# Editing a minibinder against an Alteromonadales MBL fold metallo-hydrolase

Target sequence: MIVGLFCTHVNAQSQSLELEAVSVSKNVYSVTSPFYGRPTVENKGWNSNSHFIVTTQGVLVFDTGSSEHIGNAIIAAVKRVTEQPIRWVVNSHSHADHWLGNAAFAKLGAELISTSLSAETMKSDGSVDVKAFFNMTKGATGESTLAIPTSTSPYFW

Starting binder sequence: HDDFEENLAAIKAFADDDDDGDGDDHLERAFIMAIAAVVEDKDNSGEVNEDNERRALRLFMSMSSSDDEDDQEEQEELFAFVLKKILGDDQ

Predicted complex (target, then binder):
């Protein structure tokens, strides 16, 4: 089964996601997925949209996808558009396909921002979600490190 | 009537363009565009225009799914928190 292992290895490395940032308006970009629904082998977990704003103080990224791999691909898309540093990540809510890429941004030193409720849900659900996405994509999402926002809006609900 | 009206119109146009089918984009698009409109307004004028900030927030809130008052309040608080983070770091 050496052939099977070799093919899997080549596909995973040679088919890294290259995501395109499309300008929506001045300084606003979307990184949109052509895929719908849940993580699959075909979409490799790229099933949701991210957005970013280029400001004079840095880049704000809105949502980070289903894995650290996708987070890194979003970072690359940002860097193809601007040399401004990525300073902030905002997670809109706690669905895994919107925040499991956070670790890529945390490693750059970006501040992770969400509501307190979202951060609590991420803390309780994140490990299960990583494993579920890993299984659904047959490993393409990898074993993402959880990076839960610590800069949270101070009030409930 | 002013340049900020074009930004408000862009918020509506982008949030309404939900052709990817994942079902959660409308509010998120409105949020990011409203933040961007306020940031651009400050960058152009050098100061935060409080009226334009309120206009962007009101438009954003009018576009959210409106019956869940707790979700709206949560998103309003996140919006204000994010603006404070981005706009509070003067150069």
């Amino acid at each position: 089964m050496i052939v099977g292992l070799f093919c899997t290895h080549v596909n995973a490395q040679s088919q890294s996601l290259e995501l395109e940032a499309v300008s929506v308006s001045k300084n606003v970009y979307s990184v949109t997925s052509p895929f719908y629904g849940r993580p699959t082998v075909e979409n490799k977990g790229w099933n949701s949209n991210s957005h970013f704003i280029v400001t004079t103080q840095g880049v704000l990224v809105f949502d980070t996808g289903s894995s650290e791999h996708i987070g890194n691909a979003i970072i690359a898309a940002v860097k193809r558009v601007t040399e401004q540093p990525i300073r902030w990540v905002v997670n809109s809510h706690s669905h895994a396909d919107h925040w499991l890429g956070n670790a890529a941004f945390a490693k750059l030193g970006a501040e992770l921002i969400s509501t307190s409720l979202s951060a609590e849900t991420m803390k309780s659900d994140g490990s299960v979600d990583v494993k579920a996405f890993f299984n659904m994509t047959k490993g393409a999402t990898g074993e993402s490190t959880l990076a839960i926002p610590t800069s949270t809006s101070p009030y409930f609900w | 009537h002013d340049d900020f009206e074009e930004n408000l119109a862009a918020i509506k146009a982008f949030a309404d363009d939900d052709d990817d089918g994942d079902g959660d984009d409308h509010l998120e698009r409105a949020f990011i565009m409203a933040i961007a409109a306020v940031v651009e307004d400050k960058d152009n004028s050098g100061e935060v225009n409080e009226d334009n900030e309120r206009r962007a927030l009101r438009l954003f809130m009018s576009m959210s799914s409106s019956d869940d008052e707790d979700d709206q309040e949560e998103q309003e608080e996140l919006f204000a928190f994010v603006l404070k983070k981005i706009l509070g770091d003067d150069q």

All structures and binding outcomes here are in silico predictions, not measurements.

## Design 1: D19K and D20G

What do D19K and D20G do in a binder loop?

Prediction: Binding is essentially unchanged, so the starting design remains the running best. Position 19 makes no lasting contact as Asp or Lys. Binder Asp20 rests against target Tyr36, which Gly, lacking a side chain, only grazes. Binder Glu40 gains a salt bridge to target Lys26 and binder Asp43 a hydrogen bond to target Thr56, without net benefit.

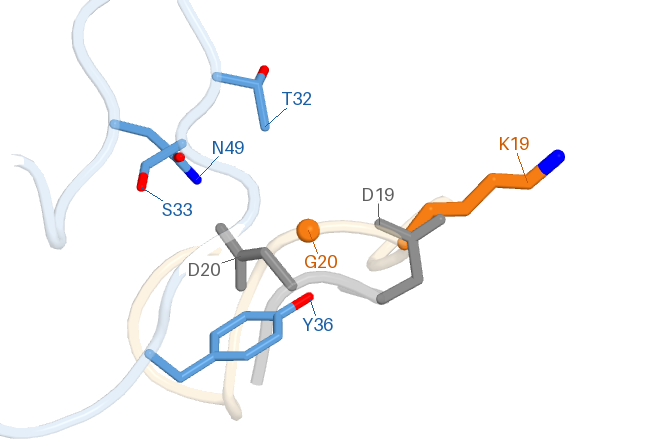
D20G and D19K with target Tyr36 and Asn49, showing old side chains in gray, new ones in orange and target residues in blue. Only one of the repeated predictions is pictured each time, with dashes for its possible hydrogen bonds; the text goes by what most predictions agree on, which may be fewer bonds.

## Design 2: D22P and E40V

How does the binder fare with D22P in the loop and E40V in helix 2?

Prediction: Affinity holds level in silico, and neither edit is kept. Asp22 has no regular partner, whereas the Pro ring lies against target Ser33, Phe35 and Tyr36. Position 40 trades a faint touch on target Lys26 for one on Asn27. Binder Met33 loses target Val28, which may offset the new loop contacts.

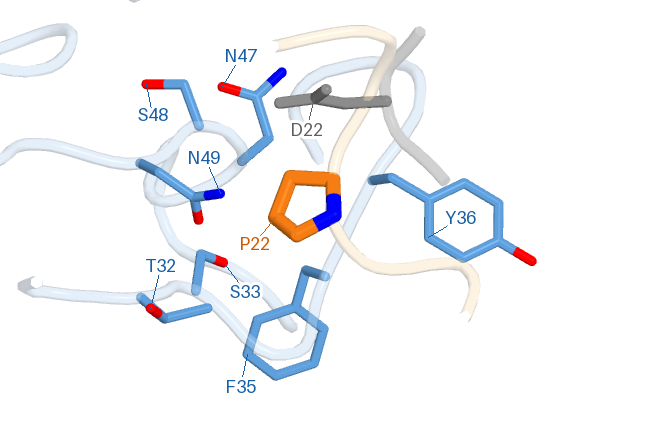
D22P with target Ser33, Phe35 and Tyr36.

## Design 3: E28M and D71G

What follows from E28M in helix 2 and D71G in helix 4?

Prediction: The design ties with the running best in silico and is set aside. Glu28 contacts target Phe62 and hydrogen-bonds to Ser92, but sits near the negative Asp63. Neutral Met gives up those contacts and lies against target His51 and Asp63. Relief from repulsion may balance the lost bond. Position 71 stays out of the interface.

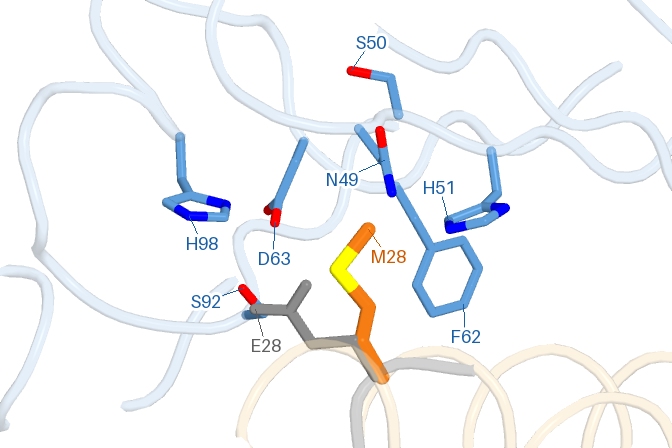
E28M with target His51, Phe62, Asp63 and Ser92.

## Design 4: D22E, M33V and E74F

What happens with D22E in the loop, M33V in helix 2 and E74F in helix 4?

Prediction: Computed binding is comparable, and the edits are dropped. Neither acid at position 22 engages the target. The shorter Val33 hardly reaches target Val28, which Met33 contacts. Phe74 still touches target Thr115, but lacks Glu74's hydrogen bond to it and contact with Leu117. Binder Phe14 also loses target His51. These contacts appear dispensable here.

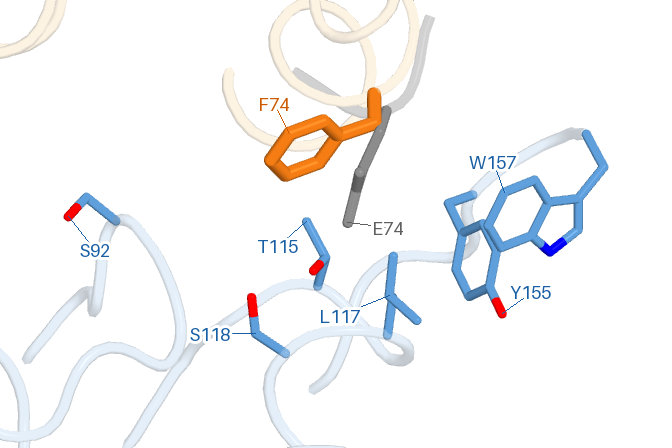
E74F with target Thr115 and Leu117.

## Design 5: E28L, E40D and D89E

Does binding shift with E28L and E40D in helix 2 and D89E in helix 4?

Prediction: Predicted affinity stays put, as does the running best. Leu28 retains Glu's contacts with target Phe62 and Ser92 and adds His51, shedding both the charge and the hydrogen bond. Asp40 forms a salt bridge with target Lys26, which Glu40 only brushes. Position 89 remains unengaged. The contacts look favorable and do not explain the tie.

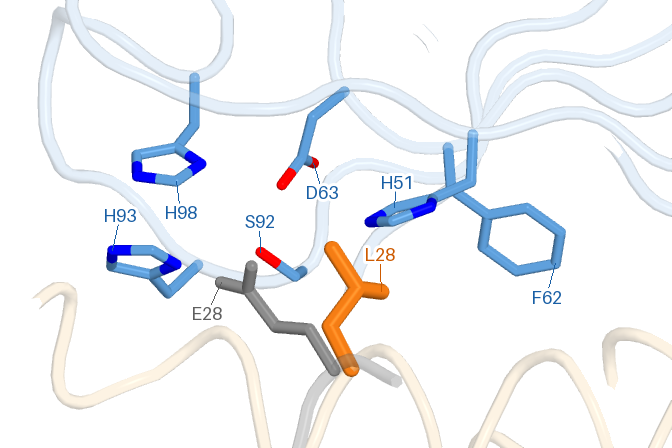
E28L with target His51, Phe62 and Ser92.

## Design 6: E74D, K85E and D89M

How does helix 4 respond to E74D, K85E and D89M?

Prediction: Modelled binding is about as strong as before, and nothing carries forward. The shorter Asp74 loses the hydrogen bond to target Thr115. Lys85 forms a salt bridge with target Glu111 and a hydrogen bond with Ser151; Glu85 loses both and faces Glu111 with the same charge, though it still touches Ile113. Met89 finds no partner. Surprisingly, even this charge reversal is tolerated.

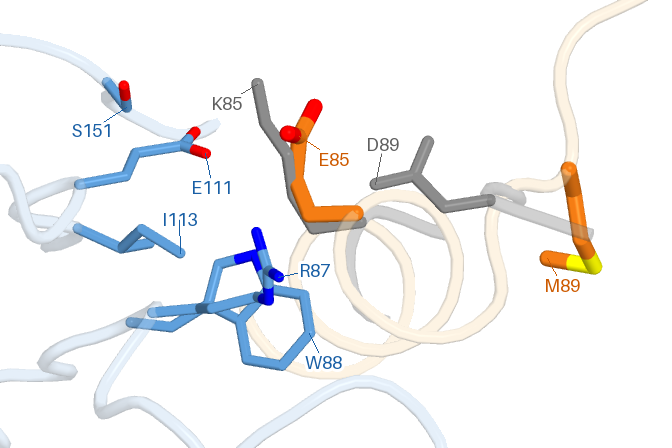
K85E and D89M with target Trp88, Glu111, Ile113 and Ser151.

## Design 7: E40Y, D43Q and D70G

What comes of E40Y and D43Q in helix 2, with D70G in helix 4?

Prediction: The design matches the running best in silico without replacing it. Tyr40, like Glu, only skims the target's Lys26 loop, and Gly70 comes just within reach of target Tyr155. Gln43, longer than Asp, turns a marginal contact with target Thr56 into hydrogen bonds that include its backbone. Binder Ile35 loses target Ile53, possibly cancelling that gain.

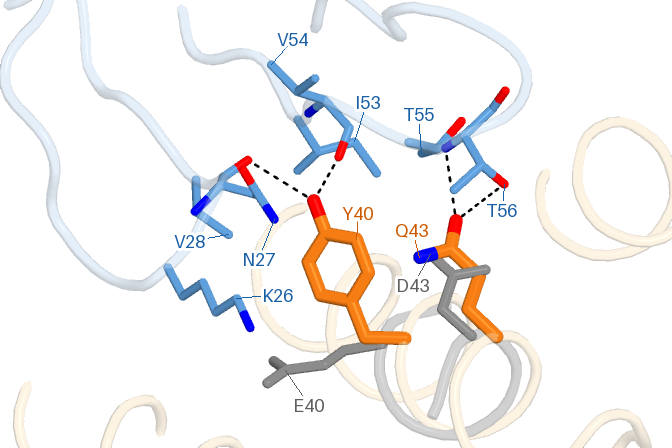
E40Y and D43Q with target Lys26, Asn27 and Thr56.

## Design 8: D22S and E77L

What is the effect of D22S in the loop and E77L in helix 4?

Prediction: No clear change in affinity is expected, and both edits are left behind. Ser22, like Asp, has no lasting partner. Glu77 lies against target Tyr155, while Leu only brushes Ser153, Pro154 and Phe156. The hydrophobic side chain seems to find no snug site on this loop.

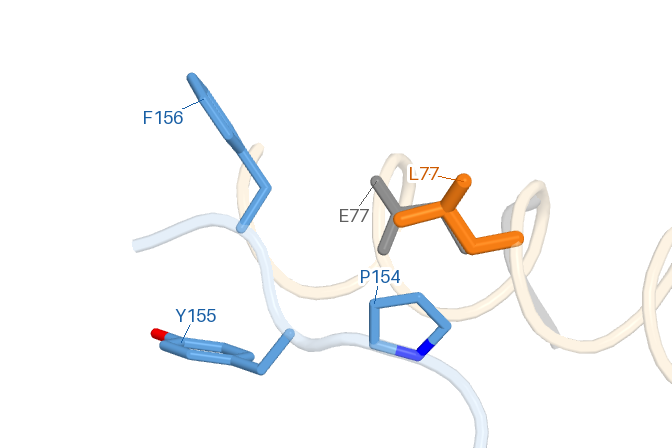
E77L with target Pro154, Tyr155 and Phe156.

## Design 9: A36R and I86V

Where do A36R in helix 2 and I86V in helix 4 leave the binder?

Prediction: The design outperforms the start in silico and becomes the running best, carrying both edits forward. Ala36 touches only target Ile53. Arg keeps that contact, extends along Val28, and hydrogen-bonds to Ser25 and the backbone of Lys26. Its long stem suits the nonpolar strand residues, and its tip suits the polar ones beyond.

The smaller Val86 keeps target Trp88 but releases Leu60. Contacts also shift around target His51, which gains binder Asp25 and Arg29 and loses Phe14. Arg36's reach is a plausible cause of the gain, but neither edit is tried alone.

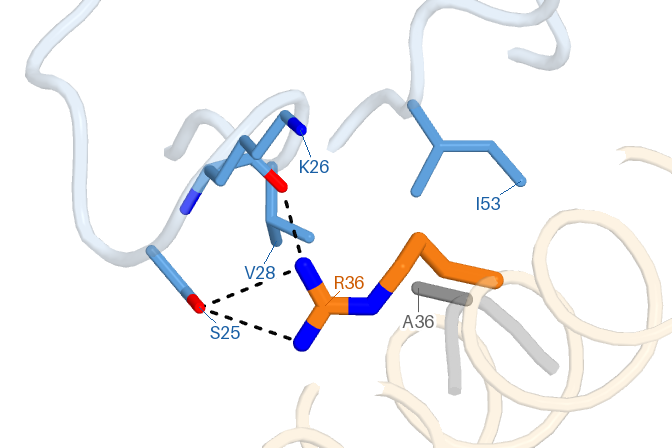
A36R with target Ser25, Lys26, Val28 and Ile53.

## Design 10: E28N and R36M

What do E28N and R36M do within helix 2?

Prediction: Computed affinity is on a par with the running best, so Glu28 and Arg36 stay. Asn28 keeps target Phe62 without placing a negative charge near Asp63. Met36 loses Arg's hydrogen bonds but retains target Val28 and Ile53, adding Asn27, Val54 and Thr55. This suggests that a long side chain covering these strands can substitute for the bonds.

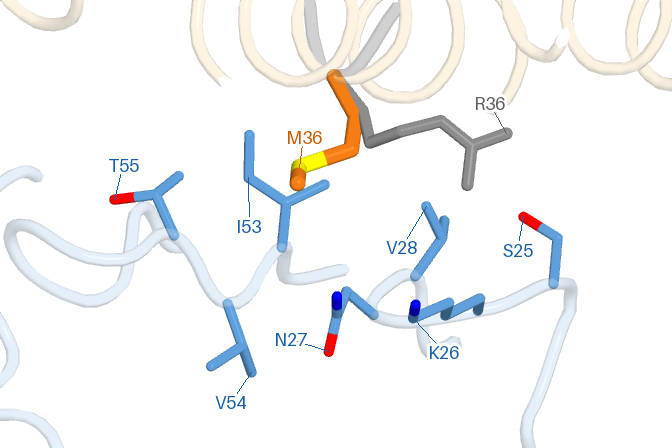
R36M with target Asn27, Val28, Ile53, Val54 and Thr55.

## Design 11: I32V, K85R and D89S

How do I32V in helix 2, and K85R and D89S in helix 4, affect binding?

Prediction: Predicted affinity rises, and all three edits join the running best. Val32 keeps Ile's contacts with target His51 and Ile53, exchanging Phe52 and Leu60 for Phe62. Arg85 preserves the salt bridge to target Glu111 and the contact with Ile113, but not the bond to Ser151. Ser89 lightly touches target Gln57 and Trp88, where Asp had no partner.

New hydrogen bonds link binder Glu28 to target His51 and binder Glu77 to target Ser153. The smaller Val may let the helices settle more closely, although no single edit can take the credit.

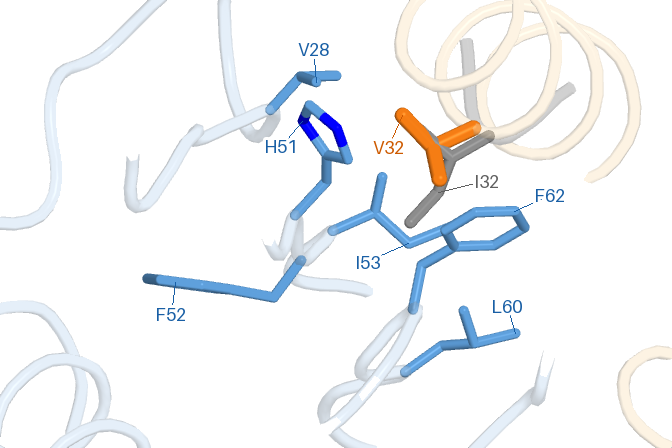
I32V with target His51, Phe52, Ile53, Leu60 and Phe62.

## Design 12: D17N, D25L and E28Q

What results from D17N in helix 1, with D25L and E28Q in helix 2?

Prediction: Binding holds steady in silico, and the running best is retained. Position 17 stays clear of the target. Leu25 still touches target Asn49 but cannot hydrogen-bond as Asp does. Gln28 preserves Glu's bond to target His51 and contact with Phe62, while removing the charge near Asp63. These trades appear to even out.

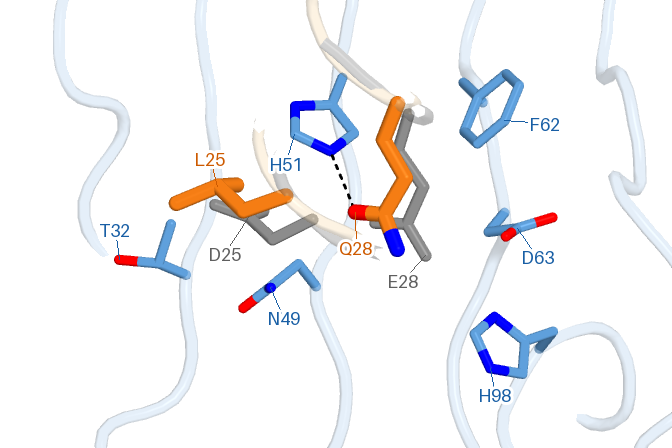
E28Q and D25L with target Asn49, His51, Phe62 and Asp63.

## Design 13: A10I, E28Q and E40F

How does the binder do with A10I in helix 1, and E28Q and E40F in helix 2?

Prediction: Predicted binding is weaker, and the edits are discarded. Ile10, like Ala, scarcely meets target Ser25. Phe40 lies against target Asn27 and Thr55 but loses Glu's hydrogen bond to Asn27. Gln28 now slips off target His51 and Phe62, and binder Arg36, Glu74 and Glu77 lose bonds to target Ser25, Thr115 and Ser153, respectively. Since Design 12 tolerates E28Q, the combination may be unseating the helices.

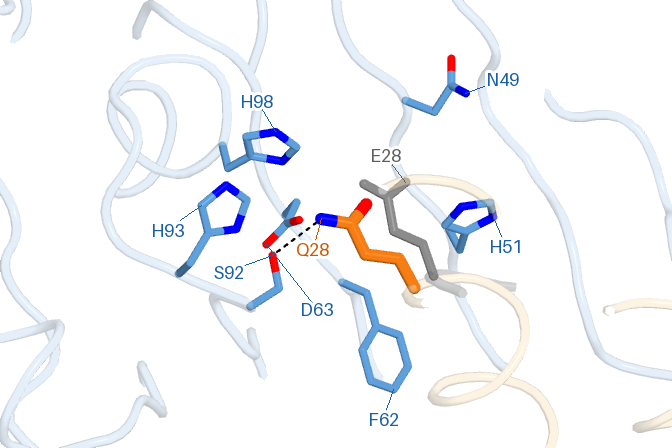
E28Q with target His51, Phe62, Asp63, Ser92 and His98.

## Design 14: F31V, V32N and L78Y

What happens with F31V and V32N in helix 2 and L78Y in helix 4?

Prediction: The design underperforms severely in silico and is not kept. Its placement is too uncertain to assign new contacts. In the running best, Phe31 meets target Phe62; Val32 meets His51, Ile53 and Phe62; and Leu78 meets Val90, Ser114 and Thr115. Shrinking the first, making the second polar and enlarging the third could each disrupt this largely hydrophobic fit.

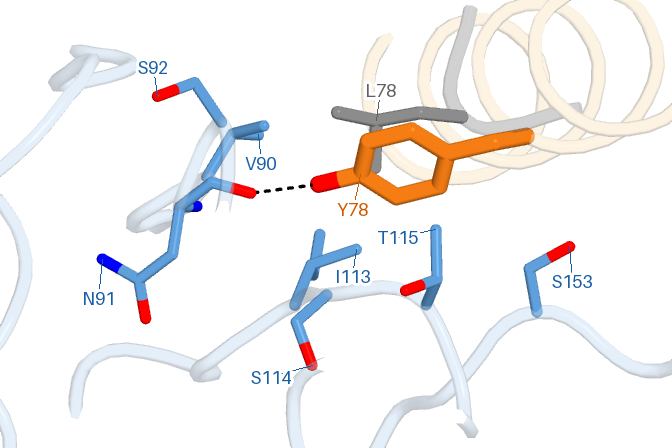
L78Y with target Val90, Ser114 and Thr115.

## Design 15: E28Q, F31S and R36E

What is the result of E28Q, F31S and R36E, all in helix 2?

Prediction: Predicted affinity falls sharply, and the running best stands. Gln28 moves from target His51 and Phe62 to bond with Ser92. Small, polar Ser31 loses Phe's contact with target Phe62. Glu36 keeps target Val28 and Ile53 but bonds to Asn27 in place of Ser25 and Lys26. Both large losses involve replacing Phe31, which suggests that its ring matters, though other edits accompany it each time.

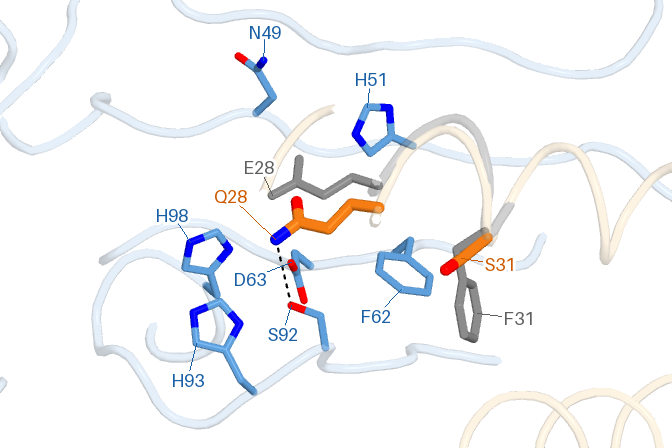
E28Q and F31S with target His51, Phe62 and Ser92.

## The overall best design

Design 11 far outperforms the start in silico and has a confidently predicted interface. It carries I32V, A36R, K85R, I86V and D89S.

Final binder sequence: HDDFEENLAAIKAFADDDDDGDGDDHLERAFVMAIRAVVEDKDNSGEVNEDNERRALRLFMSMSSSDDEDDQEEQEELFAFVLKRVLGSDQ

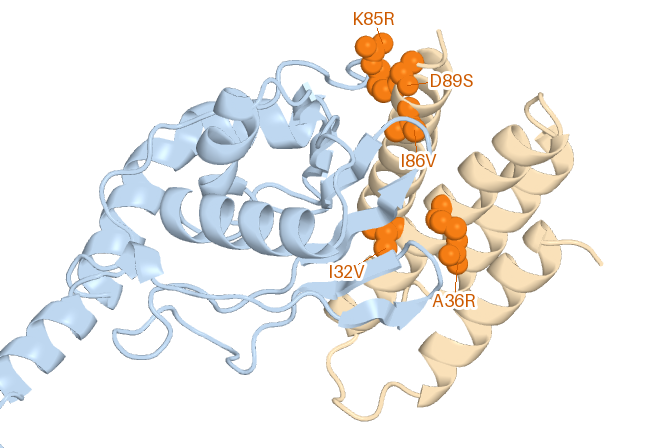
The final complex, with the target in pale blue, the binder in pale orange and side chains that differ from the start as orange spheres.

## What this target wants from a binder

The predictions favor hydrophobic side chains on helices 2 and 4 lying across the target's strands. On helix 2, that means aromatic Phe31 against target Phe62, compact Val32 against His51, Ile53 and Phe62, and a long Arg or Met at position 36 over Val28 and Ile53. Binder Ile35 and Val39, never edited, extend this surface.

On helix 4, binder Leu78 and Val82 cover target Val90, Phe81 covers Ile113, and Val86 meets Trp88. Binder Arg85 complements target Glu111, although an earlier design tolerates losing that salt bridge. Binder position 28 accepts varied side chains, and added contacts from positions 22 and 43 bring no predicted net gain.

The predictions argue most strongly against combinations that shrink Phe31 while also placing a polar residue at 32 and a bulkier one at 78, or an acid at 36. They also disfavor enlarging positions 10 and 40 alongside E28Q.